Minibinder variants against an Actinomycetes carrier domain-containing protein

The target is a carrier domain-containing protein from Actinomycetes.

Target sequence, which may be one domain of the protein: MSSETGTPAVDGAETATEKTVAEVWVEVLKKDTFSTSDDFFAVGGNSMLATLATYKLREKFDKELPLMMVFENPTVTELAKAIDEFVAGDE

Starting binder sequence: QRRRRRRRRRLLREMKAIYQEFFEENGTTFENLDEDDFMDFLRRKFKEENDIDLSDEKARRQARIMIELYRENREFFQ

This is the structural model for those sequences.
């Protein structure tokens, strides 16, 4: 609570991509007690869960998002931006 | 950034341990990896560690993602 924002990422997401990423994280982490600025790995994520999150995101965006994207962009905000750039640059 | 780079390295080390566990358990290497054996291993790991049941389809996709990760980072994992 104190180290995170007071707004869950699902409710506080500002873009459609952020909302989608937050929803995937809720599914993977089985909780919604994180904000858009919280580090996936600090709130219960691990490398195995990151592969699962990548699979789900690839389905949602119909794009072959690289697994390293999640490792390098471990907040909802950072990952959503990276996804938007990937989708826009790709097609 | 240096923080992102340290974080990436730490997480890749965690993944390396997972690959090594699979290779030892199955007496294999990446070059001889059997996808079905890897799927079974991953299904067990997800169940044991996160209480997640993967269908056959999801397990195959997970296996393919992790195979892809290995190939893209071969220099780190070898």
């Amino acid at each position: 609570m104190s180290s995170e924002t007071g707004t869950p990422a699902v409710d506080g997401a500002e873009t459609a991509t952020e909302k989608t990423v937050a929803e995937v994280w809720v599914e993977v982490l089985k909780k919604d007690t994180f904000s858009t600025s919280d580090d996936f790995f600090a709130v219960g994520g691990n490398s195995m869960l990151a592969t699962l999150a990548t699979y789900k995101l690839r389905e949602k965006f119909d794009k072959e998002l690289p697994l390293m994207m999640v490792f390098e962009n471990p907040t909802v905000t950072e990952l959503a931006k990276a996804i938007d750039e990937f989708v826009a640059g790709d097609e | 950034q240096r923080r992102r780079r340290r974080r990436r390295r730490r997480l890749l080390r965690e993944m390396k341990a997972i690959y090594q566990e699979f290779f030892e358990e199955n007496g294999t290497t990446f070059e001889n990896l059997d996808e079905d054996d890897f799927m079974d291993f991953l299904r067990r790991k997800f169940k044991e560690e996160n209480d997640i049941d993967l269908s056959d389809e999801k397990a195959r996709r997970q296996a393919r993602i992790m195979i892809e990760l290995y190939r893209e980072n071969r220099e780190f994992f070898q």

All structures and outcomes here come from computed predictions rather than measurements.

1. The first change is M15->L in the binder's helix 1, where methionine rests against target S47. With this change, the binder is predicted to bind better. Leucine keeps the S47 contact, while binder I65 shifts from target Y55 to R58. A less flexible hydrophobic side chain may fit this spot more readily, though the contacts give no clear reason. The variant becomes the parent sequence, the best design so far, on which further changes are made and judged.

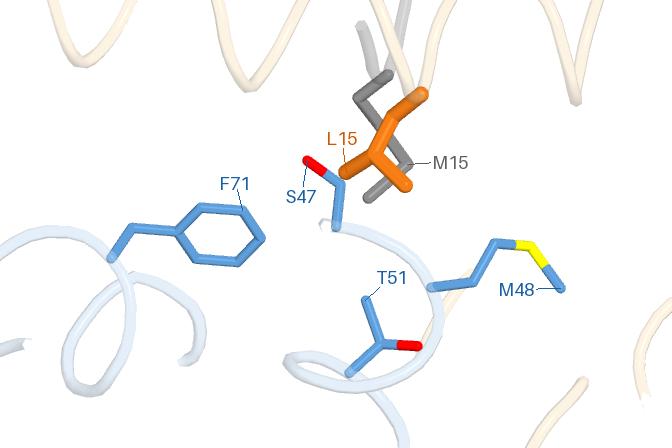
M15->L, with the old side chain in gray, the new one in orange, and target S47, M48, T51 and F71 in blue. In every panel, a dashed line is a polar contact in that particular model; the text follows the consensus of the predictions, so the two can differ.

2. E57->K, K58->Q and R61->G are made together in helix 3. Binder E57 has no steady target contact, K58 lies against target Y55 near the like-charged K56, and R61 meets target Y55 and forms a salt bridge with E59. In the model, the combination seems to enhance affinity. K57 takes over the salt bridge, Q58 stays on Y55, and G61 only grazes that ring. Binder L54 gains target L52, and binder I65 returns from R58 to Y55. Less repulsion from K56 and more room around Y55 may both help, but no single change can be credited. All three enter the parent sequence.

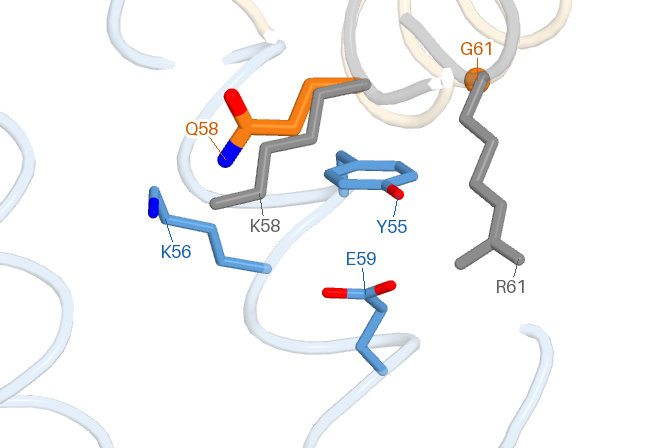
K58->Q and R61->G beside target Y55, K56 and E59.

3. K57->E reverses the charge of the binder lysine that pairs with target E59. This variant's predicted affinity is maintained. The glutamate now sits near a like charge, while binder I65 and M66 pick up target R58 and T51, respectively. The salt bridge apparently matters little, which points to the changes at 58 and 61 as the source of the previous gain. The parent sequence keeps K57.

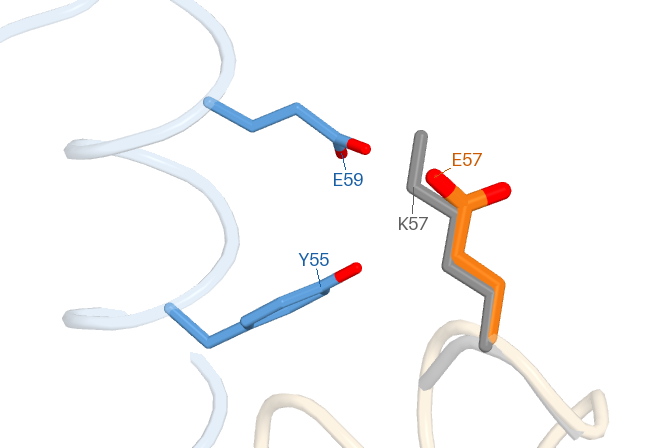
K57->E beside target Y55 and E59.

4. K57->S replaces the same partner of target E59 with a small, neutral residue. If this change is made, the binder is expected to bind about equally well. Serine only brushes target Y55. Since positive, negative and neutral side chains fare alike, binder position 57 probably contributes little. The change is not kept.

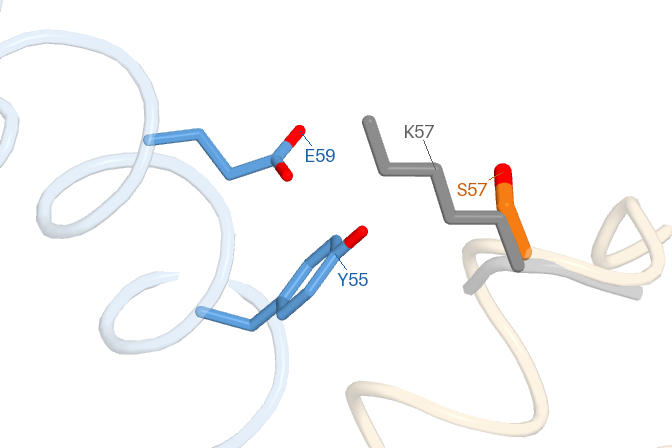
K57->S beside target Y55 and E59.

5. L12->P alters a helix 1 leucine that lies against target M68. The change seems to diminish the modelled affinity. Proline touches both M68 and F71 of the target, but binder R8 loses target M68 and its salt bridge to E72, and binder R10 replaces R7 as the partner of target D39. Proline cannot donate a backbone hydrogen bond, so it likely distorts the helix and displaces its neighbours. L12 stays.

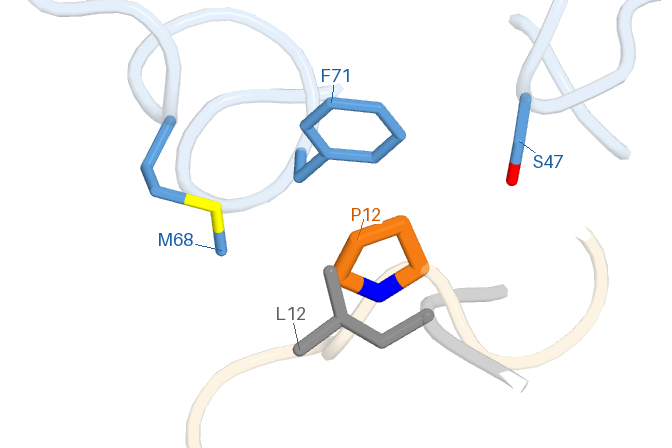
L12->P with target S47, M68 and F71.

6. This variant combines N50->H, Q62->D and M66->F. In helix 2, N50 touches target L49. In helix 3, Q62 hydrogen-bonds to target T51 and lies against T51 and L52, while M66 meets target M48. The variant's predicted affinity decreases. The binder sits in a different orientation, with H50 on target L52, F66 and D62 on target L67, and D62 also forming a hydrogen bond to target Y55 and a salt bridge to R58. These new pairings apparently fail to make up for the original fit, though the three changes cannot be separated. None is kept.

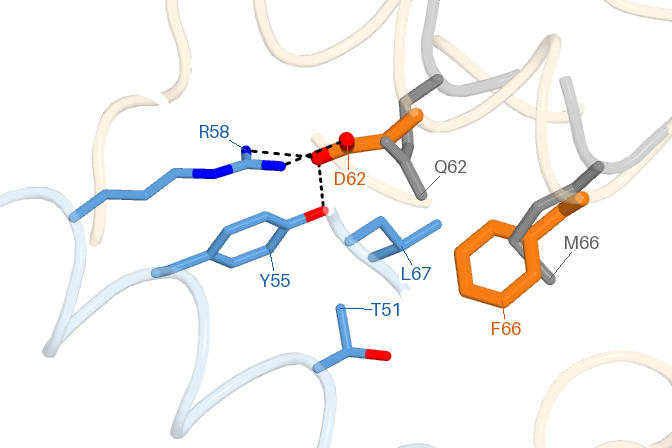
Q62->D and M66->F with target T51, Y55, R58 and L67, the old binder overlaid on the new pose.

7. L15->F, F46->I and Q62->R place a change in each helix. Binder L15 contacts target S47 and T51, F46 covers target M48 and L52, and Q62 meets target T51 and L52. With all three made, the binder is predicted to bind about as well as before. F15 extends to target L67 and F71, I46 trades M48 for L49, and R62 preserves the glutamine's contacts, including its hydrogen bond. Gains and losses may cancel, so a longer reach need not mean a better interface. The parent sequence stands.

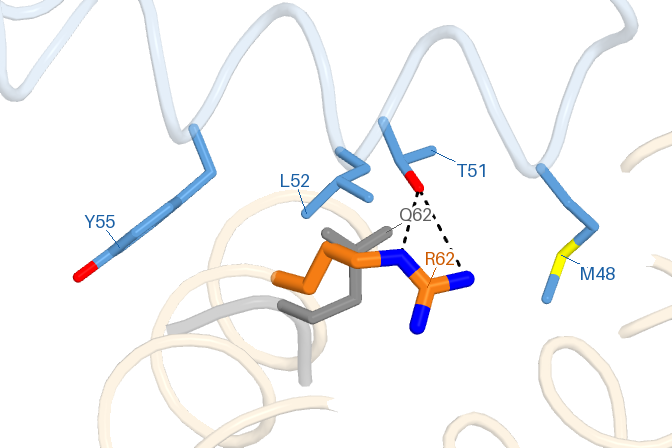
Q62->R among target M48, T51, L52 and Y55.

8. L15->A, E68->A and L69->V shorten three binder side chains. L15 touches target S47 and T51, and L69 touches target L67 and M68. E68 forms a salt bridge with target R58, rests on L67 and lies near the like-charged E64. Together the changes seem to lower the computed affinity. A15 and V69 only skim target M48 and L67, respectively, and A68 has no steady partner. Binder L11 also loses target F41. Reduced hydrophobic contact is a likely cause, although the missing salt bridge may contribute. The variant is set aside.

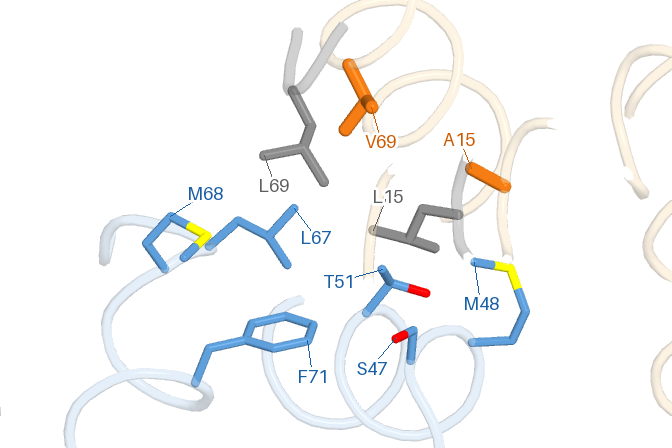
L69->V and L15->A with target S47, M48, T51, L67, M68 and F71.

9. I65->A, L69->F and E72->Y all fall in helix 3. Binder I65 sits among target T54, Y55 and L67, L69 meets target L67 and M68, and the binder's E72 just reaches L67. This variant's modelled affinity drops. A65 makes only glancing contact with target R58 and L67, F69 keeps the leucine's partners, and Y72 has no steady target contact. The space vacated by I65 is the most plausible explanation, but that change is not tested alone. The parent sequence is retained.

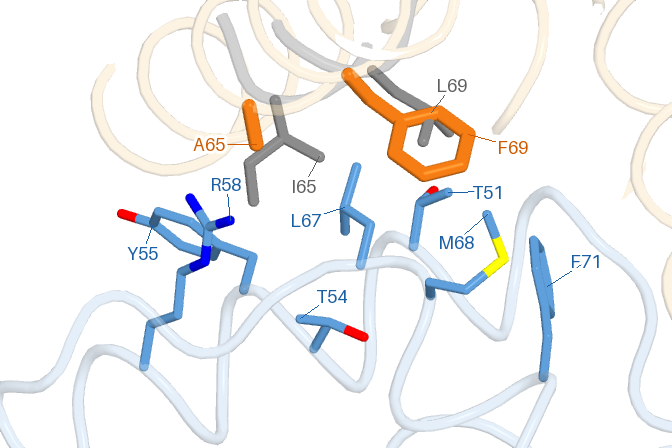
I65->A and L69->F with target T54, Y55, R58, L67 and M68.

10. Q62->S shortens the helix 3 glutamine that hydrogen-bonds to target T51 and leans on T51 and L52. If this change is made, the binder is predicted to bind better. Serine has only faint contact with target T51, L52 and Y55, but binder L12 and L15 both gain target F71, and binder Q58 gains L52. The losses include the salt bridge from binder K57 to target E59. A small, neutral residue may let the surrounding side chains settle more favorably, although variant 7 shows that a long one can be accommodated. S62 joins the parent sequence.

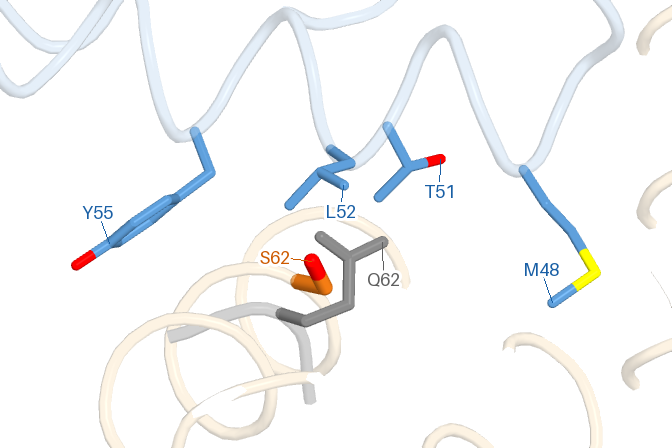
Q62->S among target M48, T51, L52 and Y55.

11. A59->V enlarges a helix 3 residue that has no steady contact with the target. The change seems to leave predicted affinity intact. Valine finds no partner either. Elsewhere, binder R7 gains a hydrogen bond to the backbone of target F71, and binder F46 loses target L49. Added hydrophobic bulk presumably offers little where it does not meet the target. A59 stays.

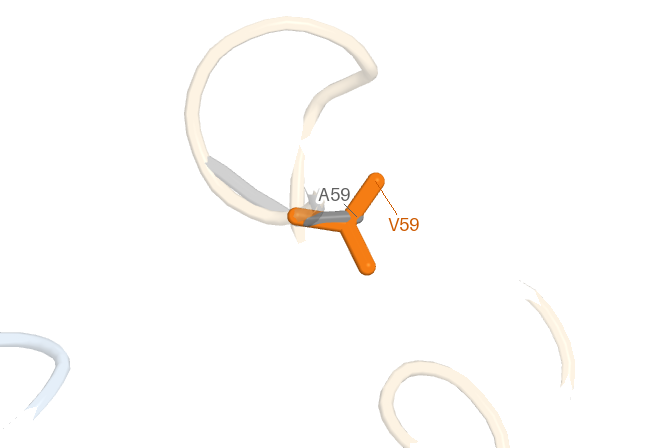
A59->V, with no target residue near enough to be drawn.

12. E14->K reverses the charge of a helix 1 glutamate that hydrogen-bonds to both the backbone and the side chain of target S47. The variant's computed affinity is maintained. Lysine loses those bonds and scarcely reaches S47. Polar groups give up bonds to water when they pair, which may explain why these bring little net benefit. The parent sequence keeps E14.

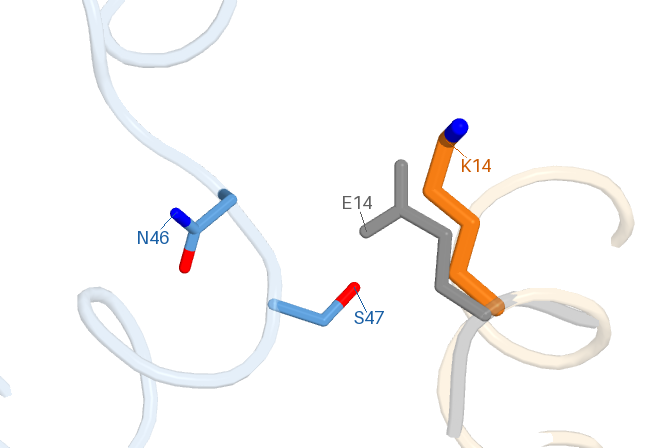
E14->K beside target N46 and S47.

13. L12->F, K45->Y and I65->Q are combined. Binder L12 lies on target M68 and F71, K45 in helix 2 touches target M48, and I65 nestles among target T51, T54, Y55, R58 and L67. With these changes, the binder is expected to bind far worse. F12 and Y45 keep their predecessors' partners, whereas Q65 retains only T54 and R58. A polar amide probably suits this site poorly, since it replaces hydrophobic contact with Y55 and L67, but the two new rings may share responsibility. Nothing is carried forward.

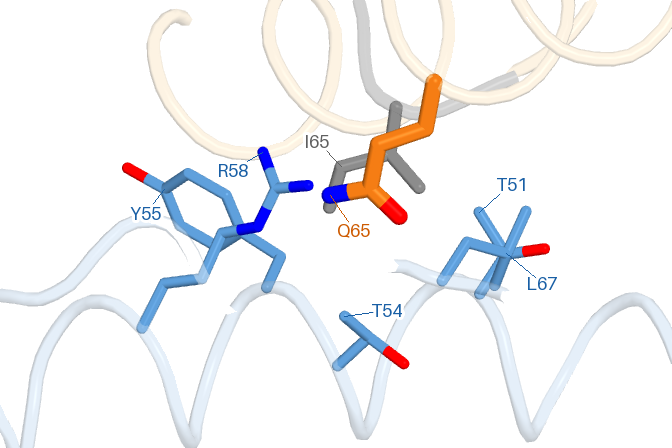
I65->Q among target T51, T54, Y55, R58 and L67.

14. This variant carries R8->E, L12->I and K45->A. In helix 1, R8 lies along target M68 and forms a salt bridge with target E72, while L12 meets M68 and F71. Binder K45 touches target M48. The set seems to diminish affinity in the model. E8 only grazes target F71 and E72, I12 keeps F71 but loses M68, and A45 still reaches M48. The likely costs are an acid in place of the arginine facing E72 and the withdrawal of helix 1 from M68, though neither is isolated. The parent sequence is unchanged.

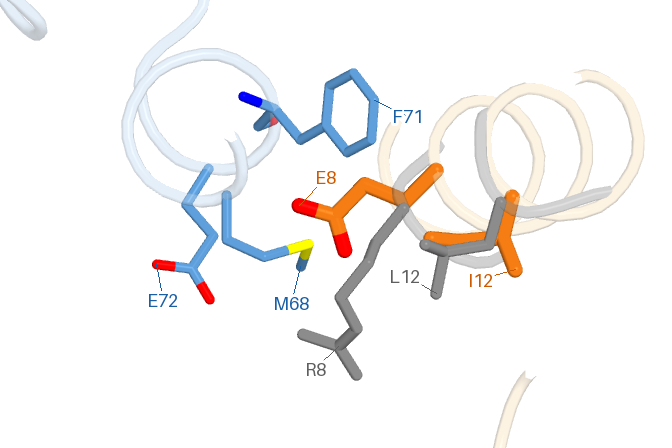
R8->E and L12->I with target M68, F71 and E72.

15. R7->K exchanges a helix 1 arginine that pairs with target D39 and rests on target F41. The variant's predicted affinity holds steady. Lysine reproduces both interactions, suggesting that either long, positively charged side chain serves here. R7 is retained.

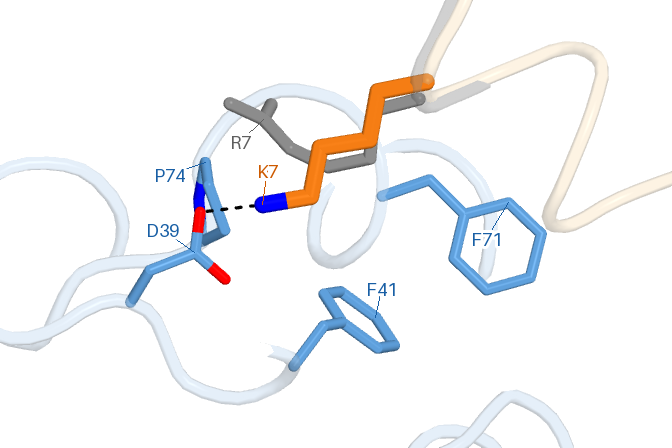
R7->K with target D39, F41, F71 and P74.

16. R4->Y replaces an arginine near the start of helix 1 that hydrogen-bonds to the backbone of target E72. If this change is made, the binder is predicted to bind about equally well. Tyrosine bonds to target E78 instead, and binder F46 loses target L49. One peripheral hydrogen bond appears to substitute for another. The parent sequence keeps R4.

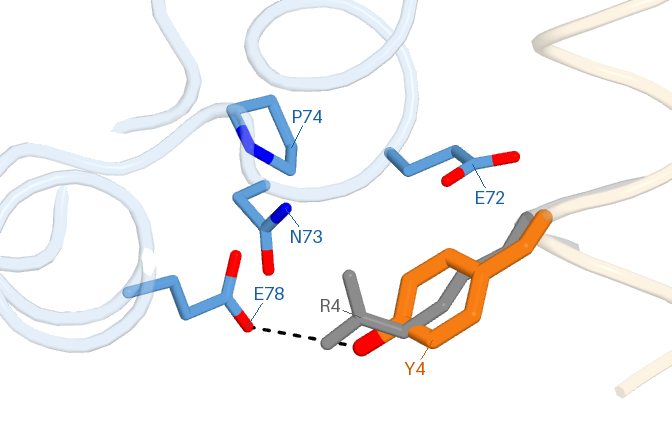
R4->Y beside target E72, N73, P74 and E78.

17. K57->E, Q58->M and I65->T are made in helix 3. Binder K57 now only brushes target Y55, Q58 lies on target L52 and Y55, and I65 contacts target T51, T54, Y55, R58 and L67. The combination seems to weaken the predicted affinity. E57 and M58 keep the same partners, while T65 holds T51, T54 and L67 but loses Y55 and R58. Because K57->E is neutral in variant 3, the smaller, more polar threonine is the likeliest cause, though M58 cannot be excluded. The variant is not kept.

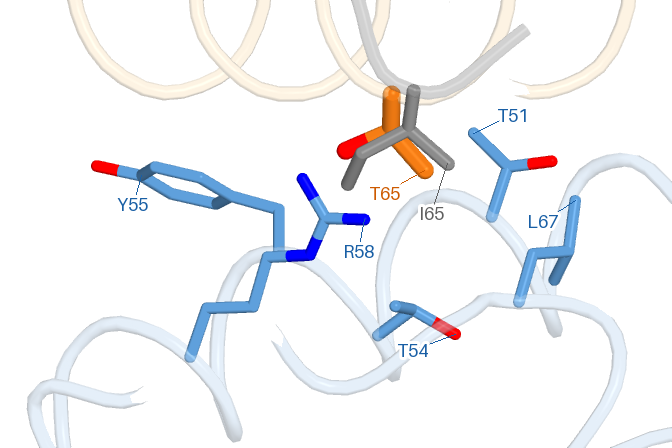
I65->T among target T51, T54, Y55, R58 and L67.

The best design overall is variant 10, which carries M15->L, E57->K, K58->Q, R61->G and Q62->S. It is predicted to bind far better than the starting binder, and its interface is modelled with confidence.

Final binder sequence: QRRRRRRRRRLLRELKAIYQEFFEENGTTFENLDEDDFMDFLRRKFKEENDIDLSDKQARGSARIMIELYRENREFFQ

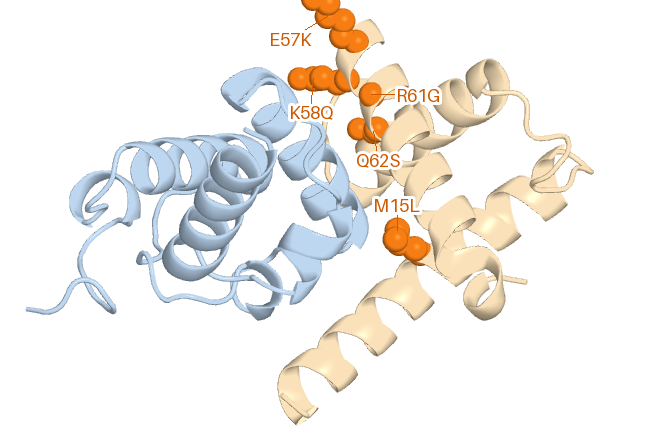
The whole final complex, with the target in pale blue, the binder in pale orange, and side chains that differ from the start as orange spheres.

The predictions favor a binder that covers this target with well-fitted hydrophobic side chains. In helix 1, leucines at 11, 12 and 15 together meet target F41, S47, M68 and F71. Binder I18, F46, I52 and L54 cover the patch formed by target M48, L49 and L52, although most of these positions are untested. In helix 3, isoleucine is favored at 65, between target T51, T54, Y55, R58 and L67. Every variant with a smaller or more polar residue there fares worse, always alongside other changes.

Nearby, the predictions favor serine at binder position 62, and the uncharged pair Q58 and G61 over two basic residues beside target Y55 and K56. Long, positive side chains at binder positions 7 and 8 complement target D39 and E72, while binder positions 4, 14, 57 and 59 tolerate the changes tried. The predictions argue against proline at 12 and, on the evidence of combined changes only, against acids at 8 or 62 and against trimming the hydrophobic side chains at 15, 65 and 69.